Nanobody variants against the VapC ribonuclease from Verrucomicrobiota

Target sequence: MILIDSCIYIEHLRAGRDPAQVFAPYAQRHDLATCGVIRCEVIRGMRTPKARRALADYMDCLLYIPTLNNVWEAAEEVLWQTDRAGFKIPVTDAIIAVCAMKAGGAVLTKDKHFKAIPGLRVFEEFPG

Starting nanobody: QVQLQESGGGLVQPGGSLRLSCAASGLTGLAKDASWYRQAPGKERELVATTSRDGSYTQYADSVKGRFTISRDNAKNTVSLQMNSLKPEDTAVYYCNLTAEIKNVFYFYWGQGTQVTVSS

This is the structural model for those sequences.
């Protein structure tokens, strides 16, 4: 399972590439996933209703990792511990990280904040 | 009580080598990933290397790839970092980290740190 971070969607969209087409080859080898935070971050950046609907329809096809109470509770502890360890991560990154960790997966991202989170598995490019 | 103790730090000339070791007590068999972080003065703590229990997931910071090797001995609950071709920019306090999941919560256990200084 690979949870695709917002920055990966945005990178492809800015280059004029359709994320649905870019990710399609990897869907055969990996369970591609999303969560509420990522969906909000990606969808809010769509400039037209047509682009918004197209991307939302694609994201509806992904594995959805729900942000239940146990995700919030685990993120609270992650944030408290990372602060005590002397590094600062956004709350939204902690939620995304916990969703991936609880699902036994990894995050696909180029955001350095994720590499700071102990125990989180991170890829900058799709594996394999 | 979980405790991690790093050793093997010191002063070394550029191009030299050091081997860091981390011994864990109080938490055995539950650790998933083992990692080395470092923190230079005035900078945030950064990941240097991480490896899973079986080694199937192993990652290095770009600045250390090809020079550093993480390894672990699960029977002895130790994690090591072989540092070769050391550079002045590798000067930092190095921290061992183990992660565990207990009752759906993730815990990060840190050592006290060991100083590595690379200077001529």
């Amino acid at each position: 399972m690979i949870l695709i971070d917002s920055c990966i969607y945005i990178e492809h969209l800015r280059a004029g590439r359709d994320p649905a087409q870019v990710f399609a080859p990897y869907a055969q080898r990996h369970d591609l996933a999303t969560c509420g935070v990522i969906r909000c971050e990606v969808i809010r950046g769509m400039r037209t209703p047509k682009a918004r609907r197209a991307l939302a329809d694609y994201m509806d096809c992904l594995l959805y990792i729900p942000t239940l109470n146990n995700v919030w509770e685990a993120a609270e502890e992650v944030l408290w511990q990372t602060d005590r360890a002397g590094f600062k991560i956004p709350v939204t990154d902690a939620i995304i990280a916990v969703c991936a960790m609880k699902a036994g997966g990894a995050v696909l991202t180029k955001d350095k904040h994720f590499k700071a989170i102990p125990g989180l598995r991170v890829f900058e490019e799709f594996p394999g | 009580q979980v405790q991690l103790q790093e050793s093997g730090g010191g002063l070394v000339q550029p191009g030299g080598s050091l081997r860091l070791s981390c011994a864990a007590s109080g938490l055995t068999g539950l650790a998933k990933d083992a990692s080395w972080y470092r923190q230079a003065p005035g900078k945030e703590r950064e990941l240097v290397a991480t490896t899973s229990r079986d080694g199937s997931y192993t990652q290095y910071a770009d600045s250390v790839k090809g020079r550093f090797t993480i390894s672990r001995d699960n029977a002895k609950n130790t994690v090591s970092l072989q540092m070769n071709s050391l550079k002045p920019e590798d000067t930092a306090v190095y921290y061992c980290n183990l992660t565990a999941e207990i009752k759906n919560v993730f815990y990060f256990y840190w050592g006290q740190g060991t100083q590595v200084t690379v200077s001529s």

The site on VapC combined a helical face (E73 to A85), the helical residues M101, K102, K115 and A116, and loop residues including F87 and the stretch from I117 to E124. In the starting nanobody, CDR3 lay across the helices, with F106 against target A74, M101 and K102, and F108 against target V78, Q81, T82 and P118. Binder D33 and Y57 met target R121, while framework residues R45 and W110 reached target F87.

Both chains are numbered sequentially, without an antibody numbering scheme. All structures and binding effects here were computed, not measured, and may be mistaken. Each variant was built on the current lead and compared with it.

Y107G, in CDR3, lowered predicted affinity. The tyrosine had only grazed target E77 and Q81, yet with glycine the complex could not be modelled with confidence. Such light contacts hardly explain the loss, though glycine may have left the loop too flexible. The starting design remained the lead.

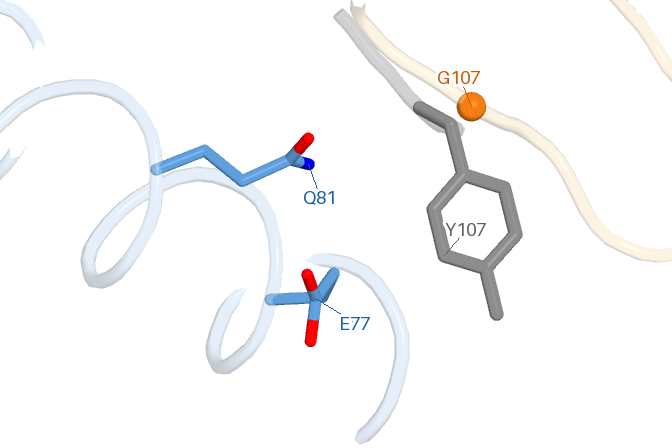
Y107G laid onto the earlier pose, with the old side chain in gray, the new residue in orange and target E77 and Q81 in blue. Throughout, dashed lines are the polar contacts of just the one model drawn; the text goes by what most predictions agree on, which may be fewer bonds.

D33A in CDR1 and S52A in CDR2 together ranked higher and became the current lead. D33 gave up a salt bridge with target R121, leaving an alanine that brushed target G119, and position 52 lost its faint contact with R121. Elsewhere, binder Y37 gained a hydrogen bond to the target K115 backbone and Y107 settled against target E77, while Y57 left target F123. The smaller side chains may have allowed a better seating, though neither change was tested alone.

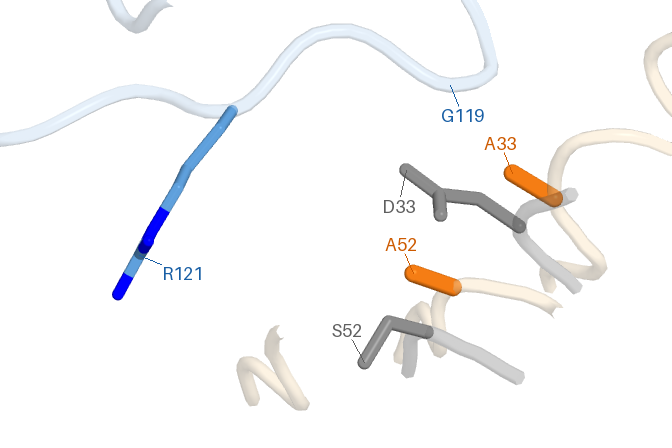
D33A and S52A beside target G119 and R121.

With F106L, in CDR3, predicted affinity was much lower. Leucine still reached target A74 and M101, but the contact with target K102 and the backbone hydrogen bond to target Q81 were gone. Its neighbors V105 and Y107 also came away from target E77. The broad, flat ring probably filled this spot in a way that positioned the surrounding loop, so the phenylalanine stayed.

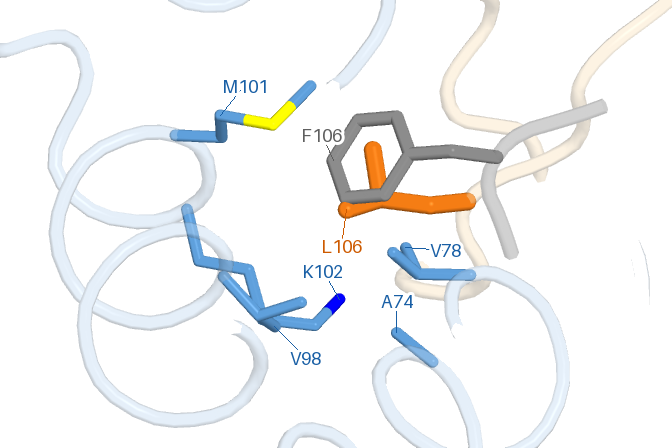
F106L among target A74, V78, V98, M101 and K102.

The CDR3 pair T99I and Y107W gave a large predicted loss and was dropped. T99 had rested on target P118 and Y107 on target E77, and the variant had no reliable placement. Both replacements added bulk, and isoleucine also removed a hydroxyl, so crowding or a lost polar group at either position could have been responsible.

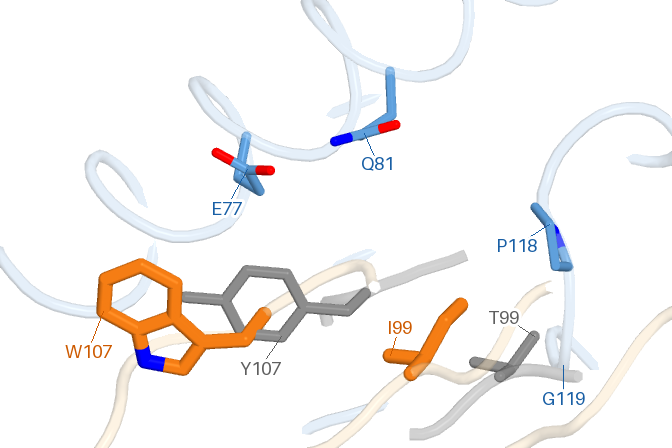
T99I and Y107W with target E77, Q81, P118 and G119.

N97D with Y107I, also in CDR3, ranked far lower, leaving the lead as it was. The binding geometry became too uncertain to read new contacts. Aspartate brought a charge to a position that had lain against the nonpolar ring of target P118, and isoleucine replaced the aromatic ring next to target E77. Either could have been costly.

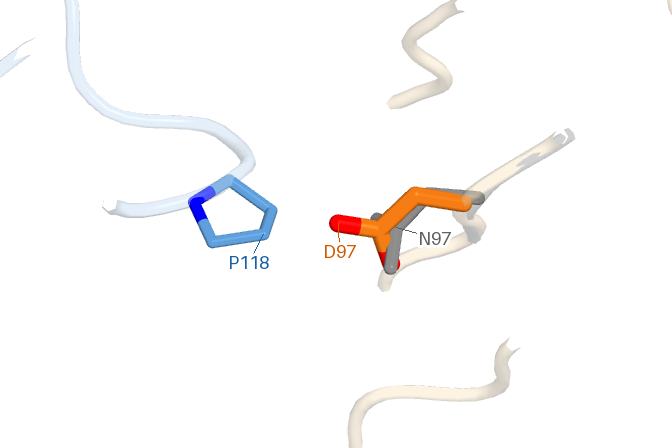
N97D near target P118, laid onto the earlier pose.

F106E and F108E together were predicted to be very harmful and were not kept. The two rings had covered a largely nonpolar surface that included target A74, V78, M101 and P118, and no dependable complex emerged without them. Burying carboxylates there would mean stripping off their water with little in return, which likely contributed to the loss.

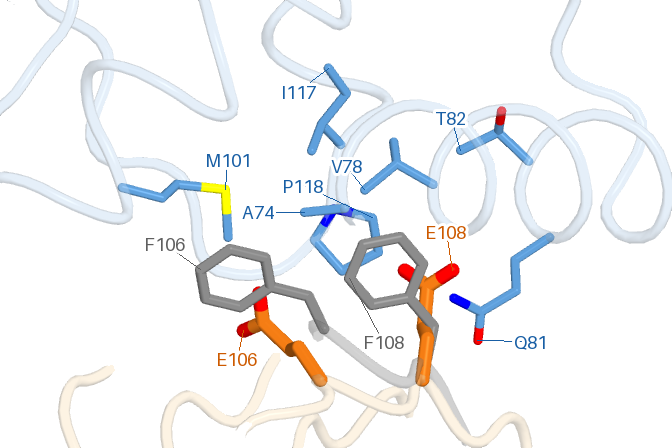
F106E and F108E laid onto the earlier pose, with target A74, V78, Q81, T82, M101, I117 and P118.

S56I, in CDR2, was a predicted loss. Serine had just reached target R121, whereas isoleucine made no consistent contact with VapC. A greasy side chain at this edge may simply have been left in solvent, although the contacts say little about the cause. The lead kept its serine.

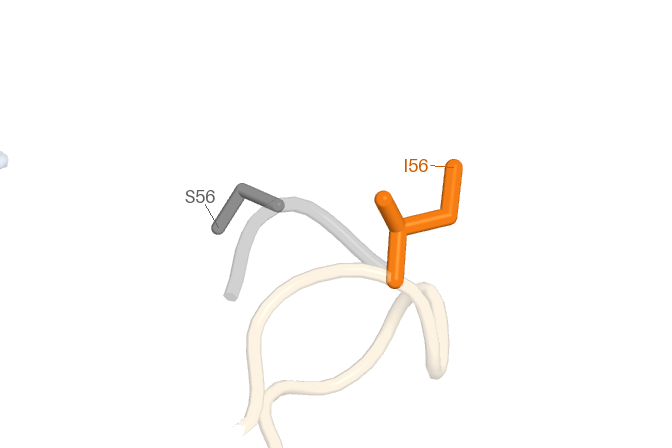
S56I, with the old binder laid onto the new pose and no target residue near enough to draw.

The combination of S56T, N97S and Y107F left predicted affinity about the same and did not replace the lead. Threonine kept the light contact with target R121, serine held target P118 more loosely than asparagine had, and phenylalanine lay against target E77 as tyrosine did. Binder F108 traded target T82 for I117, and F106 lost target A74. In this setting, the hydroxyl of Y107 appeared dispensable.

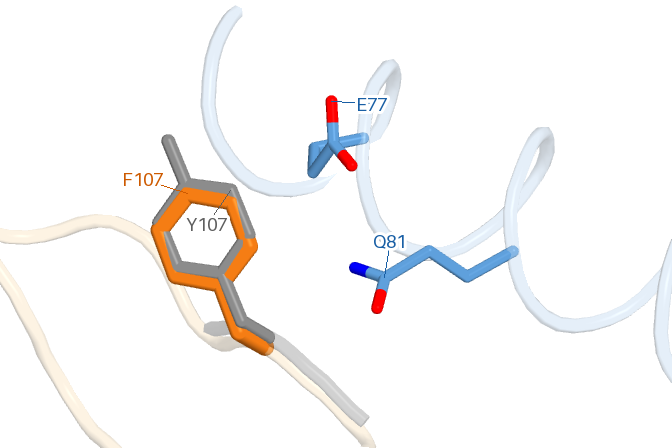
Y107F next to target E77 and Q81.

Predicted affinity fell sharply with E101K, Y107F and F108I, all in CDR3, and the variant was discarded. Its position on VapC was unresolved. Binder E101 had sat just within reach of target K102, so lysine could have introduced repulsion, while isoleucine removed the ring lying between target V78 and P118. Since Y107F had appeared in a neutral variant, the other two changes were the likelier causes.

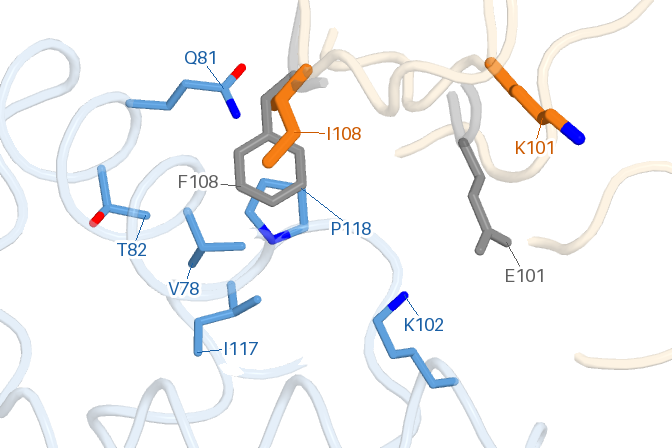
F108I and E101K laid onto the earlier pose, with target V78, Q81, T82, K102, I117 and P118.

V105L, in CDR3, raised predicted affinity and was carried into the current lead. Valine had leaned on target E77, and leucine instead lay against target E73 and A74, a turn earlier on the same helix. Its extra reach plausibly let it cover the alanine methyl group and the nonpolar stem of the glutamate. Because it was the only change, the gain could be assigned to it.

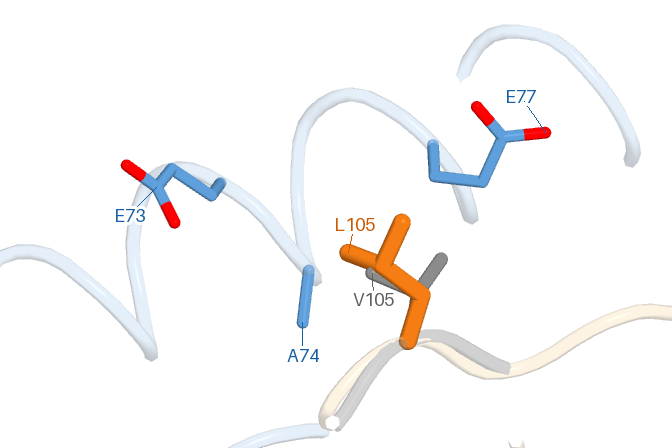
V105L beside target E73, A74 and E77.

A variant carrying S35Q, S56Y and Y107N ranked much lower and was set aside. In the lead, S35 in CDR1 skimmed target G119, S56 skimmed target R121 and Y107 rested on target E77. The variant gave no trustworthy model of the complex. Glutamine may have crowded the target loop, but the added bulk at binder position 56 and the missing ring at 107 were also possible causes.

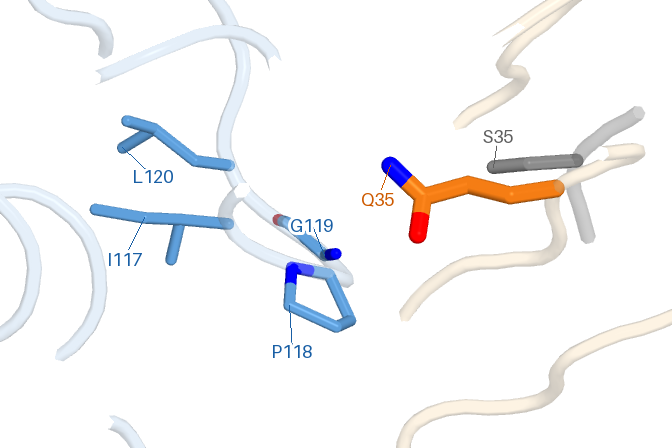
S35Q facing target I117, P118, G119 and L120.

K32Y, Y57F and N104G, one change in each CDR, produced a predicted gain and became the current lead. Lysine had made no lasting contact, whereas Y32 lay against target M101 and hydrogen-bonded to its backbone. F57 stayed on target R121 but lacked the hydrogen bond that Y57 had by then formed with the target G119 backbone. G104 kept the main-chain hydrogen bond to target K102, which needed no side chain.

Nearby, binder Q59 gained a hydrogen bond to the target L120 backbone, T99 lost its close fit against target P118 and G119, and F106 left target A74. The new tyrosine contact was a plausible source of the gain, but the three changes were not separated.

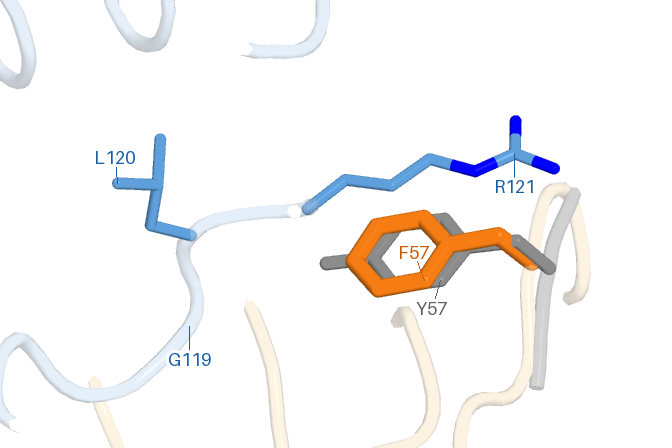
Y57F with target G119, L120 and R121.

F108L on its own was predicted to be strongly harmful, so the lead did not change. Phenylalanine had spanned target V78, Q81, T82 and P118 while its backbone hydrogen-bonded to Q81. With leucine, the nanobody had no well-defined place on the target. Hydrophobic character alone was apparently insufficient, and the ring's size and flatness seemed to matter for joining the helix to the loop.

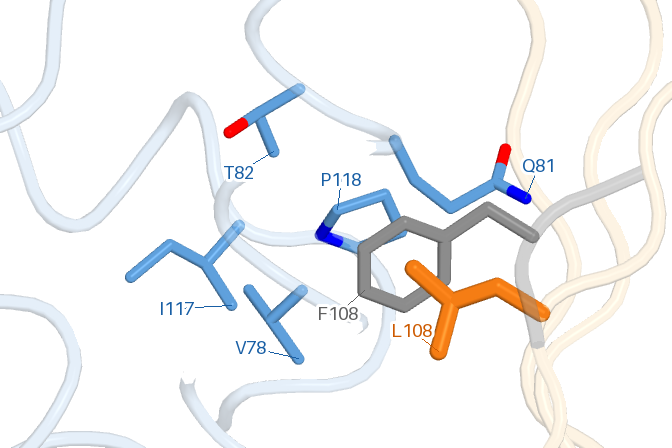
F108L among target V78, Q81, T82, I117 and P118.

Y32G, Y107D and F108S amounted to a large predicted loss and were not retained. They removed the rings that had met target M101, target E77 and the patch around target V78, respectively, and the docking became uncertain. Aspartate would also have placed a negative charge near E77. Given the result for F108L, losing that ring might have been enough by itself.

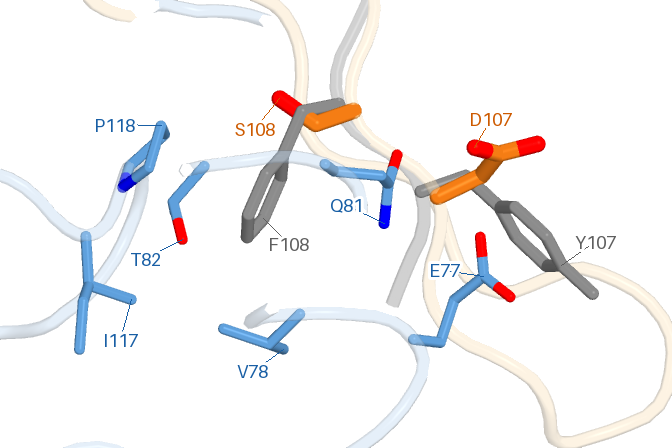
F108S and Y107D laid onto the earlier pose, with target E77, V78, Q81, T82, I117 and P118.

For T99F with F108N, predicted affinity was far lower, and the lead stood. No convincing arrangement of the complex was found. T99 had been hydrogen-bonded to the target P118 backbone, in a space that may not accept a large ring, and asparagine put a small polar group on the patch F108 had covered. A phenylalanine at position 99 did not make up for the one removed at 108.

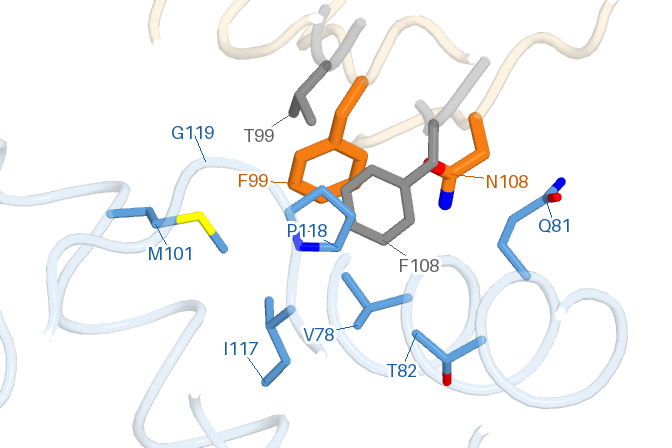
F108N and T99F with target V78, Q81, T82, M101, I117, P118 and G119.

S35G, G104N and Y107F together ranked far below the lead and were not adopted. Glycine lost the serine's slight contact with target G119, while N104 kept the backbone bond to target K102 and F107 stayed on target E77. Binder T99 regained its fit against target P118 and G119, and F106 returned to target A74. However, Y32 no longer rested on target M101, A33 left target G119, and Y37 lost its bond to the target K115 backbone. The damage may have come from this loosening around CDR1, though no single change could be blamed.

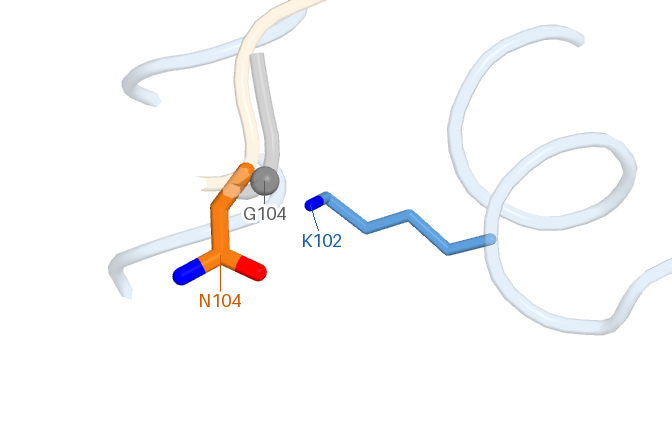
G104N beside target K102.

The best design overall carried K32Y, D33A, S52A, Y57F, N104G and V105L. It ranked far higher than the starting nanobody, and its interface was predicted with confidence.

Final sequence: QVQLQESGGGLVQPGGSLRLSCAASGLTGLAYAASWYRQAPGKERELVATTARDGSFTQYADSVKGRFTISRDNAKNTVSLQMNSLKPEDTAVYYCNLTAEIKGLFYFYWGQGTQVTVSS

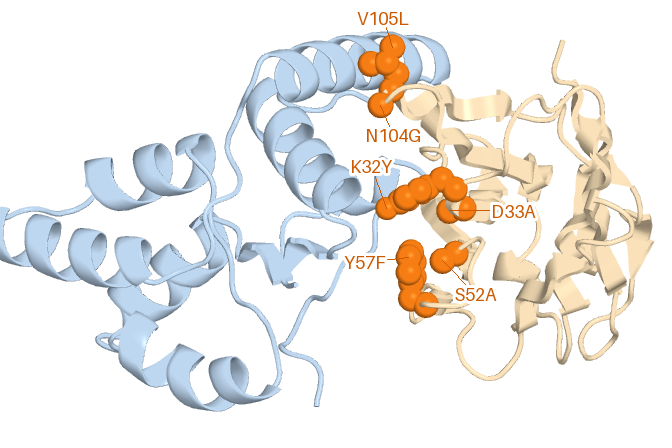
The whole final complex, with VapC in pale blue, the nanobody in pale orange and side chains that differ from the start as orange spheres.

Against this target, the predictions favored an aromatic core in CDR3. Binder F108 covered target V78, Q81, T82 and P118, F106 lay against target M101 and K102, and both hydrogen-bonded to target Q81 through their backbones. Even leucine was a poor substitute at either position. Binder position 107 suited tyrosine beside target E77, with phenylalanine tolerated in one combination, and position 105 did better with leucine than valine. Framework Y37, R45 and W110 surrounded target F87 but were never varied.

Around that core, the favored design had tyrosine at binder position 32 against target M101, phenylalanine at 57 against target R121, and small residues at 33, 52 and 104, all supported only by combined changes. Hydrogen bonds to the target backbone from binder Y32, Y37, Q59, T99 and G104 were a recurring feature, and the salt bridge to target R121 could be given up. The predictions argued against replacing either core phenylalanine, glycine at binder position 107 and isoleucine at 56. Less directly, they cautioned against bulk at binder positions 35 and 99 and against charge facing the nonpolar surface around target P118.